# Nanobody mutations at the EutL interface

The target is EutL, a bacterial microcompartment shell protein from Escherichia coli.

Target sequence: MPALDLIRPSVTAMRVIASVNADFARELKLPPHIRSLGLISADSDDVTYIAADEATKQAMVEVVYGRSLYAGAAHGPSPTAGEVLIMLGGPNPAEVRAGLDAMIAHIENGAAFQWANDAQDTAFLAHVVSRTGSYLSSTAGITLGDPMAYLVAPPLEATYGIDAALKSADVQLATYVPPPSETNYSAAFLTGSQAACKAACNAFTDAVLEIARNPIQRA

Starting nanobody, numbered sequentially along the chain: EVQLVESGGGLVQPGGSLRLSCAASGFTISNYALSWVRQAPGKGLEWIGTINQNGMTAYNPSLKSLVTISRDNSKNTLYLQMNSLRAEDTATYYCAAYRYIYEFGDPEYTEYWGQGTTVTVSS

Co-folded model of the target and the binder:
Amino acid sequence: MPALDLIRPSVTAMRVIASVNADFARELKLPPHIRSLGLISADSDDVTYIAADEATKQAMVEVVYGRSLYAGAAHGPSPTAGEVLIMLGGPNPAEVRAGLDAMIAHIENGAAFQWANDAQDTAFLAHVVSRTGSYLSSTAGITLGDPMAYLVAPPLEATYGIDAALKSADVQLATYVPPPSETNYSAAFLTGSQAACKAACNAFTDAVLEIARNPIQRA
Amino acid sequence: EVQLVESGGGLVQPGGSLRLSCAASGFTISNYALSWVRQAPGKGLEWIGTINQNGMTAYNPSLKSLVTISRDNSKNTLYLQMNSLRAEDTATYYCAAYRYIYEFGDPEYTEYWGQGTTVTVSS
């Protein structure tokens, strides 16, 4: 059996802007109720996007910026840059801090990529978001609160695994992120009941493990 | 046509109470954060408070004990209850609806504003 060892990401930097400067708020086009910002960078974008969605359920915050920024990018690699930057906007520092705390807790203890084999050369994500917040529900184009399967793998594995997941349970394909991508991964968001999303995640995982174990299918 | 229409303004005596309504048409408010903002004569906009999609509320600290915001998604309507009104509460009161839409991580901000309703607090 492959180990399915977790690949735990890390927060690389975090700051609160308690009261955003008025000129900067106008430049960022912040609405009147967003008066504080929480800034967080981390070394796994998909896990951090899931964590940002968790923050929208735990505190009165919205994702006002979310972008994957990879080490070695042309824009100034540093230890704090990470692979992703999230800016949470909220009405006051307390809500923003609560949102950041929720993100850190999820990055440390929640969703994670897994290794498909002991060689640690194939990583994938198959995570059930049991109740989507305002960030992921909007991103996926589904109703706020609907369950979602968040699936990520290398392009061939994702293509094969998404088909397997869709056949395994009563789920619908809400969003497909085909190759190519900046990280050479592919992704899908599936929606259905929580149990159906779990079954889809299990089928996706089994498909990825199958390829890792036997990469070339023979007649 | 998207519209937000405020109502319930008018003349009220100091110490009085007033409930403003904001009726939305052309869209459903369920996916929107909803705010009240006011503008006193000759002054800038002052945020009063917001109720988000999940029913969480936040208020301007200077007003927090005087106002209550609520929403009724089934009636597509936002409310502002104001108590213990003073002359400095004389203003035009606006409602606004706000939503981020995300396309592959890039947020797109949508906002709608009402035309305002005037509240005058005077003897």

All structures here are computer models, and every effect on binding is predicted from them rather than measured.

## M56V and Y100N

Problem: The starting nanobody is the first parent, meaning the best design so far. Its M56 in CDR2 rests on target A59 and M60, and its Y100 in CDR3 on target E62 and V64. What happens when both shrink?

Solution: The mutant ranks far worse, and the parent stays. No reliable bound pose emerges, so the contacts cannot tell us which mutation is responsible.

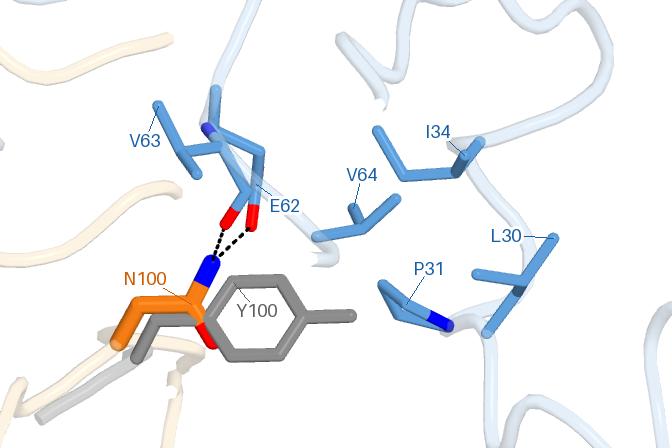
Y100N near target E62 and V64, with the old side chain in gray, the new one in orange and target residues in blue. Here and below, any dashes link polar atoms that lie close in one sampled model; the discussion ignores those that don't recur across predictions.

## G105E and Y109N

Problem: In CDR3, G105 grazes target G66 and Y135, while Y109 lies against target P31. How do glutamate and asparagine compare?

Solution: The pair is expected to reduce affinity and is dropped. Binder E105 only brushes target R67, N109 has no steady partner, and Y100 and Y102 lose target E62 and V63, respectively. A few contacts form elsewhere, but they may not repay losses such as the ring against proline.

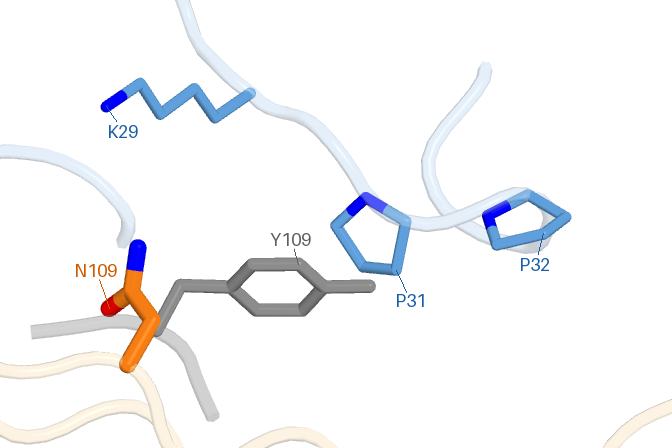
Y109N beside target K29, P31 and P32.

## M56R, Y100F and Y102F

Problem: Binder M56, on target A59 and M60, becomes arginine, and two CDR3 tyrosines lose their hydroxyls. Y100 touches target E62 and V64. Y102 sits among target V63, Y135, S138 and T139, hydrogen-bonding to the V63 backbone. What follows?

Solution: This mutant is expected to be a much weaker binder and is set aside. R56 gains hydrogen bonds to the backbone of target K57 and Q58, but F100 leaves target E62 and F102 cannot make the bond to target V63. The missing hydroxyls are plausible causes, though neither is tested alone.

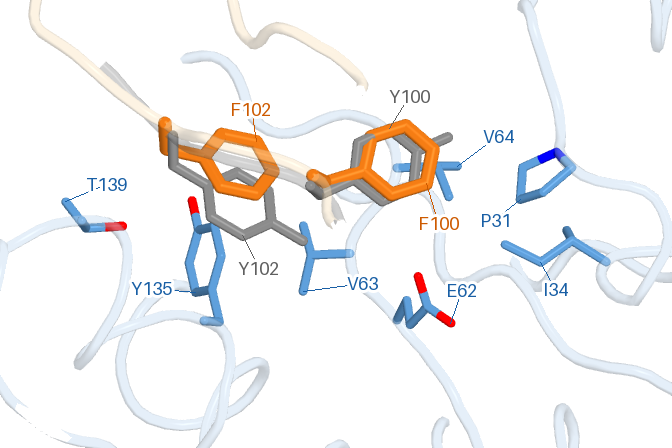
Y100F and Y102F among target E62, V63, V64 and Y135.

## N54S and Y109E

Problem: N54 in CDR2 lightly touches target T56 and L144, and binder Y109 covers target P31. What do serine and glutamate do here?

Solution: They are expected to hurt, so the parent is retained. S54 stays at the fringe, E109 only skims target K29 and P31, and binder N52 loses target M60. A charged side chain is probably a poor partner for the nonpolar proline ring.

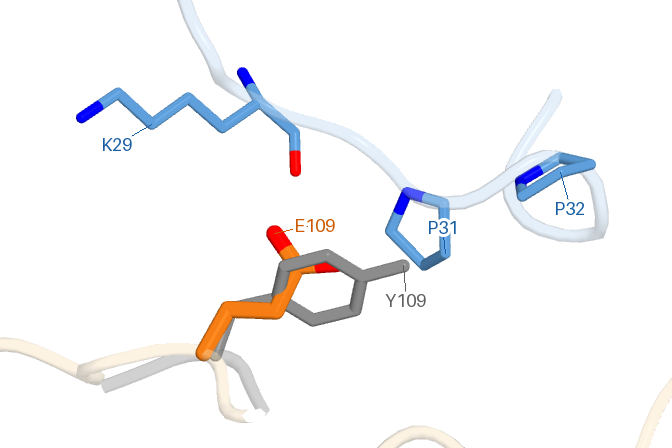
Y109E beside target K29, P31 and P32.

## A33T and Y98F

Problem: A33 in CDR1 just reaches target H33, and Y98 in CDR3 lies on target P31 and H33. What comes of enlarging the first and removing the hydroxyl from the second?

Solution: The mutant ranks better and becomes the parent. Binder T33 now meets target H33, F98 spans target P31, P32 and H33, and F104 gains target F189. A closer fit around the target's proline-containing loop may explain the gain, with either mutation contributing.

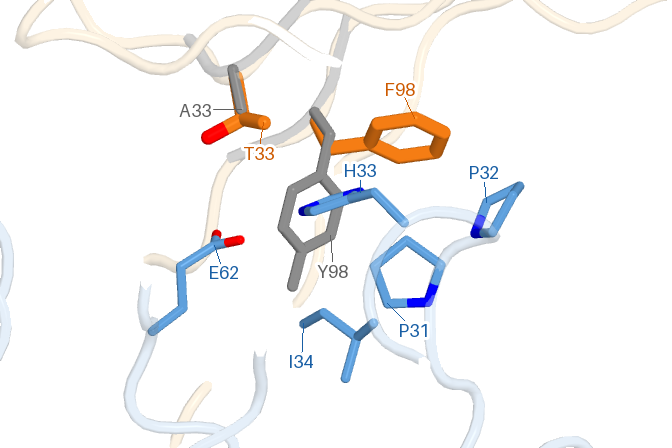
A33T and Y98F around target P31, P32 and H33.

## M56W, Y102V and P107W

Problem: Binder M56 contacts target A59 and M60, Y102 bonds to the target V63 backbone, and P107 in CDR3 rests on target V64 and Y65. How do two tryptophans and a valine fare?

Solution: Affinity is expected to fall, and none is kept. W56 spreads over target K57 to M60, but V102 loses target V63 and W107 makes only glancing contacts. Extra bulk at position 107 seems unable to reproduce the compact fit of proline.

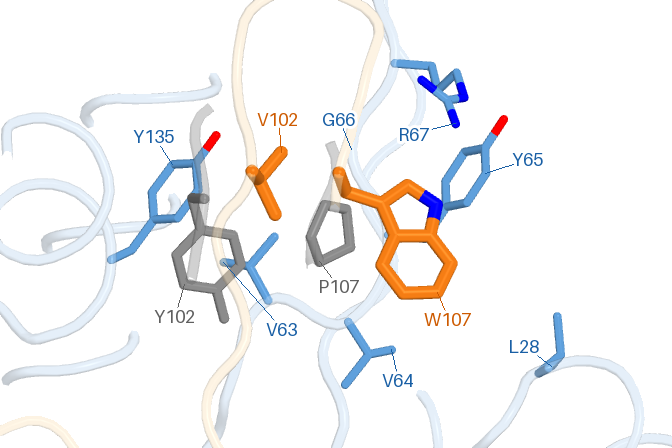
Y102V and P107W near target V63, V64, Y65 and Y135.

## M56R, G105E and P107S

Problem: Binder M56 lies on target A59 and M60, G105 shares a backbone hydrogen bond with target G66, and P107 touches target V64 and Y65. What if all three become more polar?

Solution: The ranking hardly moves, and the parent stays. R56 bonds to the backbone of target K57 and Q58, and E105 to target S68 and Y70. However, E105 approaches the like-charged target D45, S107 makes little contact, and binder D106 loses its salt bridge to target R67. Gains and losses may cancel.

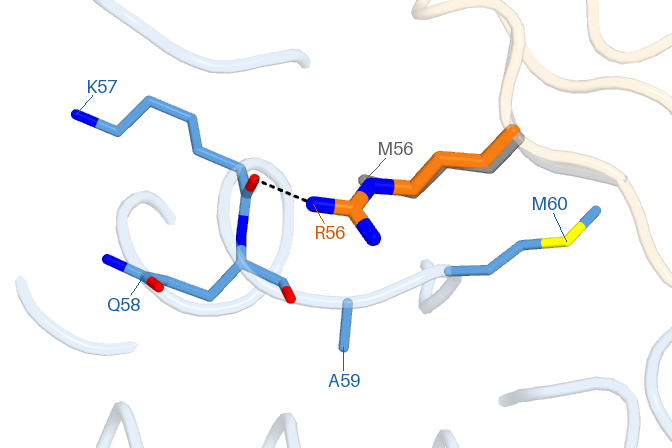
M56R alongside target K57, Q58, A59 and M60.

## E103V and T110I

Problem: Neither E103 nor T110 in CDR3 has a lasting contact with the target. Does making them hydrophobic matter?

Solution: Predicted affinity is about the same, and the pair is not adopted. Neither new side chain engages the target, which probably explains the indifference despite a few contacts lost elsewhere.

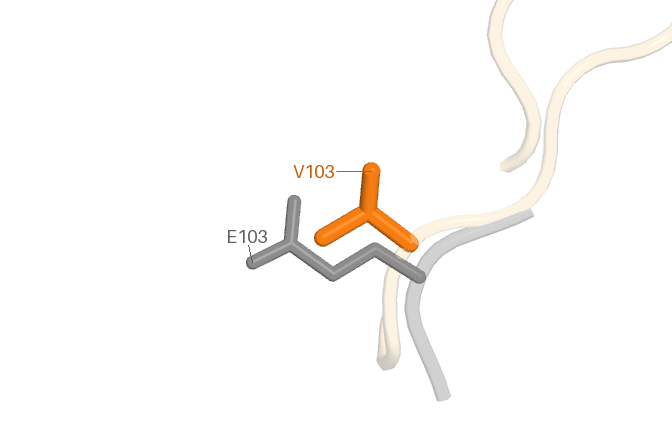
E103V, with no target residue near enough to draw.

## A58G, Y100F and Y102F

Problem: A58 in CDR2 touches target M60 and P91. Binder Y100 meets target I34, E62 and V64, and Y102 bonds to the target V63 backbone. What is the effect of trimming a methyl and two hydroxyls?

Solution: The mutant ranks far worse and is discarded. G58 scarcely reaches target M60, F100 loses target I34 and E62, and F102 keeps broad contact but lacks the bond to target V63. The salt bridge from binder D106 also disappears. Both mutants with this phenylalanine pair fare badly, suggesting that at least one hydroxyl matters.

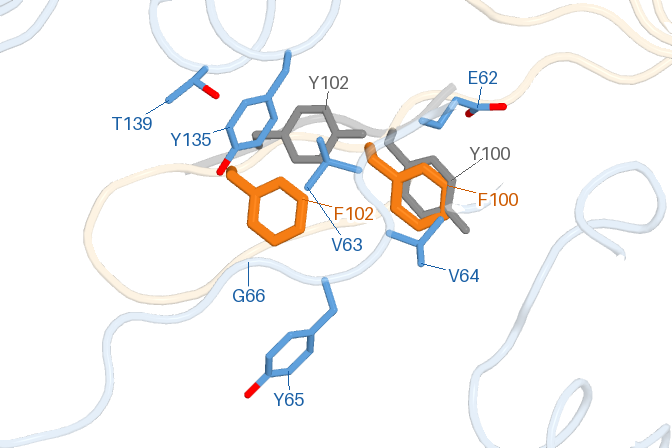
Y100F and Y102F with target E62 to G66, Y135 and T139.

## Q53P and T110I

Problem: Q53 in CDR2 brushes target S134 and L144, while binder T110 has no regular partner. How are proline and isoleucine received?

Solution: They are expected neither to help nor to hurt, leaving the parent in place. P53 grazes target L144 and I110 remains unengaged. Some contacts shift elsewhere, but both positions appear peripheral.

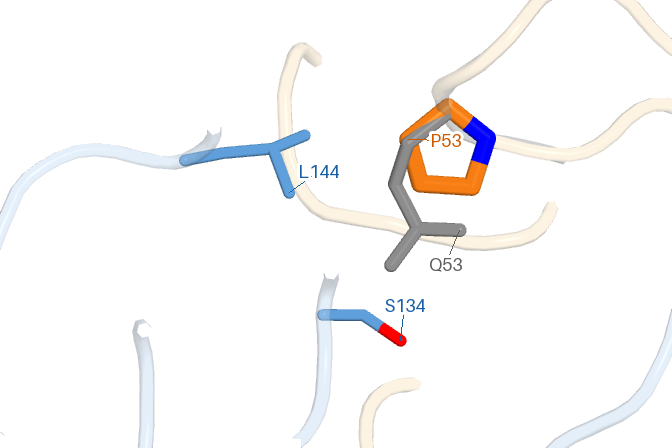
Q53P near target S134 and L144.

## I101Y and G105E

Problem: In CDR3, I101 lightly touches target S138, and the G105 backbone bonds to target G66. What do larger side chains bring?

Solution: This mutant ranks level with the parent, which stays. Y101 still only skims target S138. E105 keeps the backbone bond and adds hydrogen bonds to target Y49 and S68, but again lies near target D45. Repulsion between the two acids may offset the new bonds.

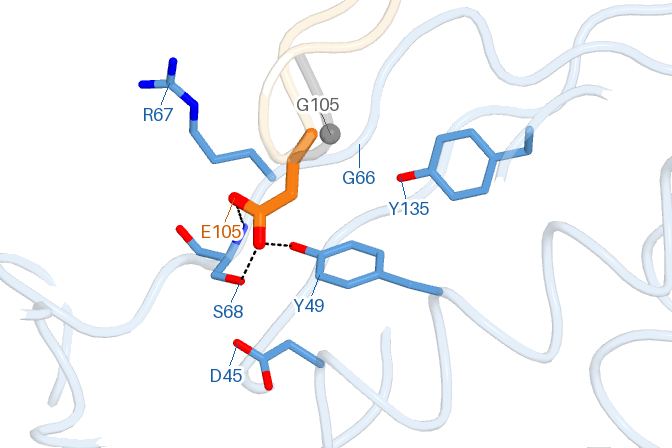
G105E among target D45, Y49, G66, R67 and S68.

## I51V and N54I

Problem: In CDR2, I51 grazes target M60, and N54 sits loosely by target T56, K57 and L144. What happens with valine and isoleucine?

Solution: The pair is expected to enhance affinity slightly, and both mutations enter the parent. V51 remains marginal, whereas I54 settles against target K57. Lysine has a long hydrocarbon stem that can suit a nonpolar neighbor, making N54I the likelier contributor, though it is not isolated.

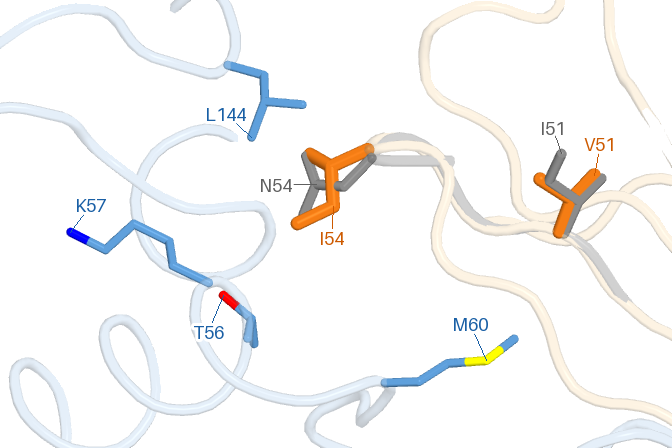
I51V and N54I with target T56, K57, M60 and L144.

## T57S and Y102N

Problem: T57 in CDR2 hardly touches target M60. Binder Y102 contacts target V63, Y135, S138 and T139 and bonds to the V63 backbone. How do smaller polar residues compare?

Solution: Little change in affinity is expected, and the parent is kept. S57 stays marginal. N102 loses target V63 but retains the other three neighbors and forms a side-chain hydrogen bond to target S138. That bond may compensate, so an aromatic ring here does not appear essential.

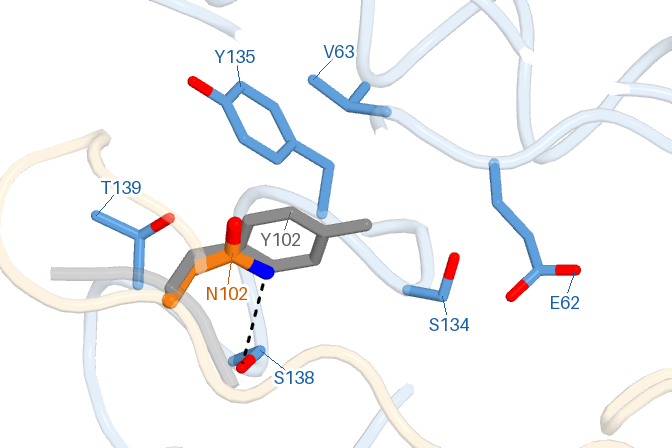
Y102N among target V63, Y135, S138 and T139.

## N52Y and D106W

Problem: N52 in CDR2 rests on target M60, and D106 in CDR3 forms a salt bridge with target R67. What if both become aromatic?

Solution: A much weaker binder is expected, and the mutant is dropped. Y52 reaches target H33, M60 and E62, and W106 lies on target Y65, but the salt bridge is gone. Binder W47, T50 and I54 each lose a contact too. An earlier mutant loses this bridge without a net penalty, so crowding by the larger rings may be part of the cause.

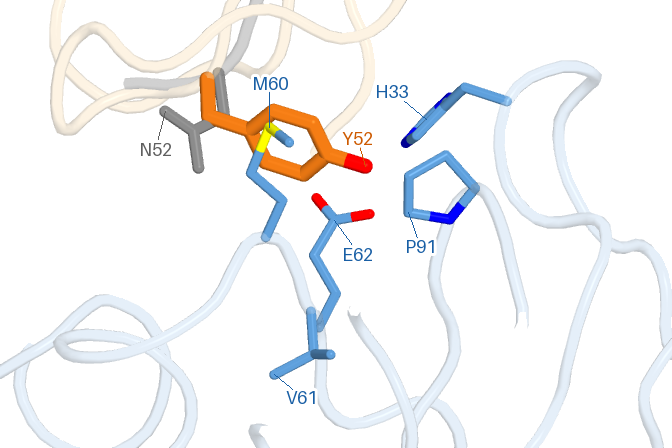
N52Y near target H33, M60, E62 and P91.

## V51I, E103V and Y109L

Problem: Binder V51, just touching target M60, returns to isoleucine. E103, with no steady partner, becomes valine, and Y109, on target P31, becomes leucine. How does the combination rank?

Solution: It ranks better and becomes the parent. The contacts are essentially unchanged, with L109 still on target P31, so they do not explain the gain. Leucine does preserve a nonpolar contact that asparagine and glutamate give up, but it cannot take sole credit.

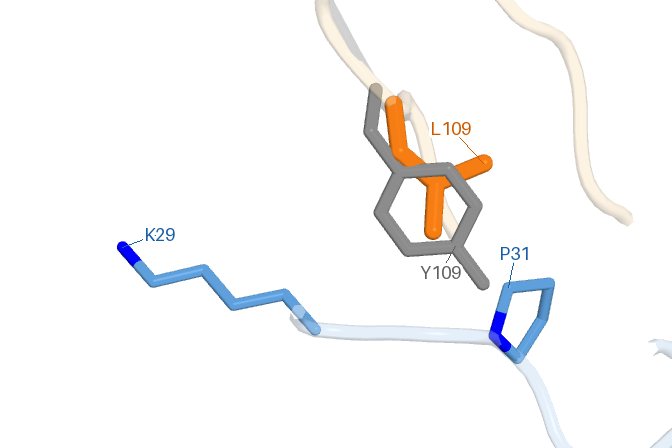
Y109L beside target K29 and P31.

## I54D, A58F and Y102R

Problem: Binder I54 touches target K57, A58 sits against target M60 and P91, and Y102 lies between target V63 and Y135. What follows from adding two charges and a large ring?

Solution: These mutations are expected to reduce affinity sharply, and none is carried forward. The model cannot place the binder with confidence. Crowding at position 58 or poorly accommodated charges are possible reasons, but there are no dependable contacts to check.

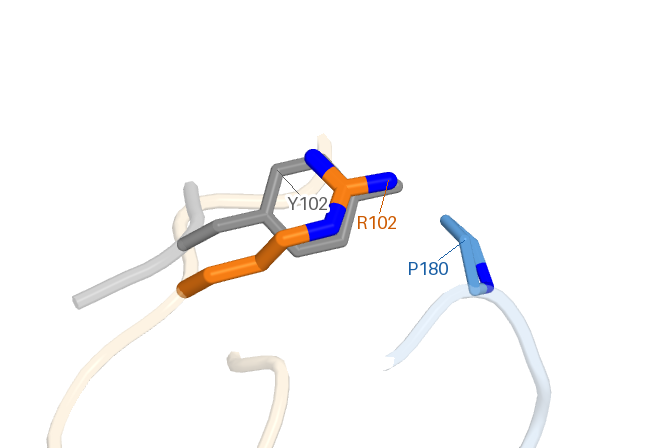
Y102R near target P180, with the old binder superimposed on the new pose.

## T33F and Y102K

Problem: Binder T33 leans on target H33, while Y102 contacts target V63, Y135, S138 and T139. What do phenylalanine and lysine change?

Solution: The mutant ranks worse, so the parent stands. F33 reaches target P31, H33 and E62, but binder F98 loses target H33, and K102 only brushes target Y135 and T139. The new ring may compete with F98, while the flexible lysine seems to find no firm seat.

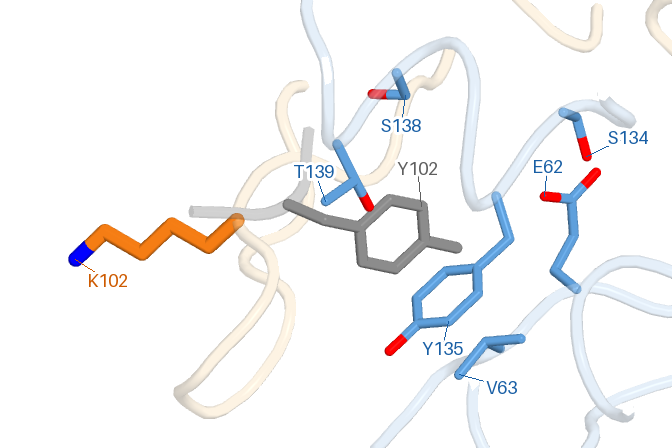
Y102K with target V63, Y135, S138 and T139.

## A58G, Y102F and G105D

Problem: Binder A58 meets target M60 and P91, Y102 bonds to the target V63 backbone, and G105 now skims target G66 and R67. How does this trio of mutations fare?

Solution: It is expected to hurt and is not kept. D105 gains contact with target R67, but G58 loses most of its contact and F102 touches target V63 and Y135 without a hydrogen bond. The drop is milder than when A58G and Y102F accompany Y100F. That hints at a role for binder Y100, although the parents also differ.

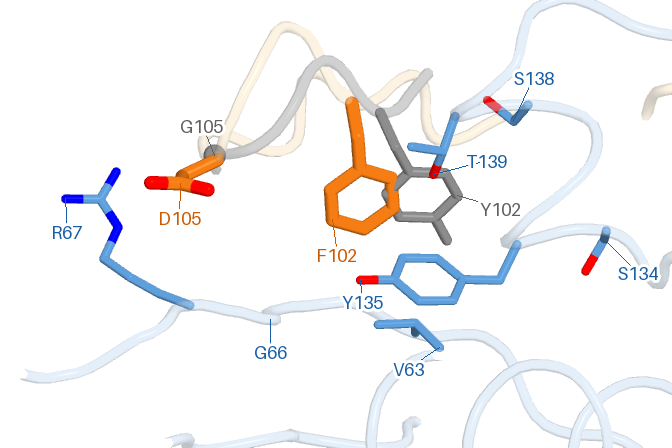
Y102F and G105D near target V63, G66, R67 and Y135.

## F98L and Y102T

Problem: Binder F98 covers target P31, P32 and H33, and Y102 spans target V63, Y135, S138 and T139. What happens when smaller side chains replace both rings?

Solution: The mutant is expected to be a weaker binder, and the parent stays. L98 keeps only target P31, and T102 loses target V63, bonding to target S138 only through its own backbone. Framework V37 and W113 lose target P32, and the salt bridge from binder D106 breaks. Thinner coverage of both patches is the likely cost.

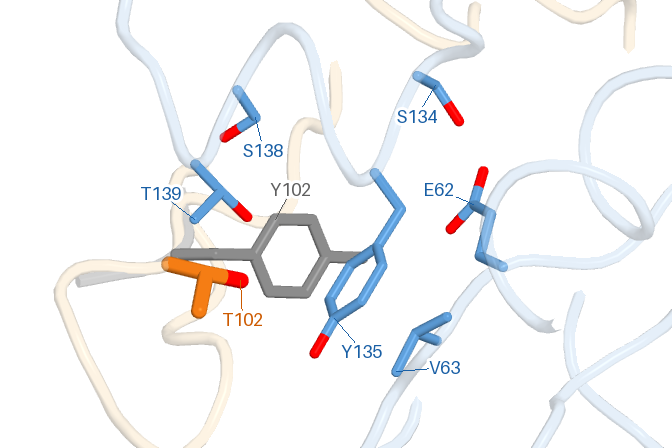
Y102T among target V63, Y135, S138 and T139.

## The final design and what EutL wants from a binder

The best design of the series carries A33T, N54I, Y98F, E103V and Y109L. It ranks far better than the start, and its interface is predicted with confidence.

Final sequence: EVQLVESGGGLVQPGGSLRLSCAASGFTISNYTLSWVRQAPGKGLEWIGTINQIGMTAYNPSLKSLVTISRDNSKNTLYLQMNSLRAEDTATYYCAAFRYIYVFGDPELTEYWGQGTTVTVSS

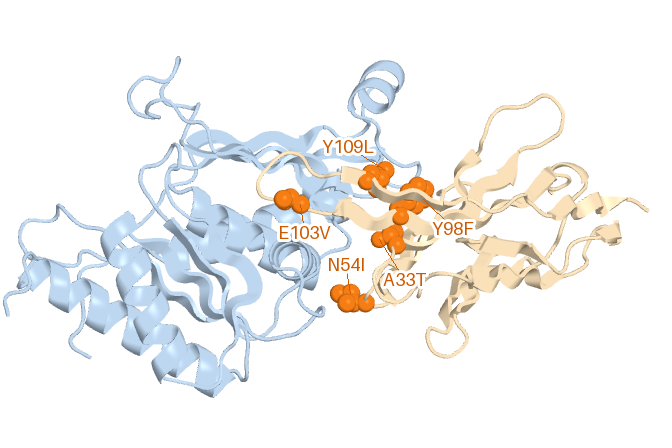
The final complex, with the target in pale blue, the binder in pale orange and side chains that differ from the start as orange spheres.

The predictions favor close, largely nonpolar coverage of the target loop from P31 to H33. The binder supplies a compact T33, an aromatic F98 and a hydrophobic L109, supported by framework V37, W47 and W113. Around target K57 to M60, they favor a nonpolar I54 and modest side chains at T50, N52 and A58 in CDR2. Binder M56 completes this patch, though arginine appears tolerable there.

In CDR3, the predictions favor tyrosine at 100, against target I34, E62 and V64. Position 102 seems to need a side chain that both fits against target Y135 and makes its own hydrogen bond, as tyrosine and asparagine do. Binder F104 on target T139, V177 and F189, D106 paired with target R67, and P107 on target V64 and Y65 complete the interface.

The changes to avoid are those seen in poorly ranked mutants: replacing binder Y100, leaving 102 without a side-chain hydrogen bond, putting asparagine or glutamate at 109, shrinking 58 or 98, and adding large rings at 33, 52, 58, 106 or 107. Because every mutant combines mutations, these preferences for individual positions remain inferences.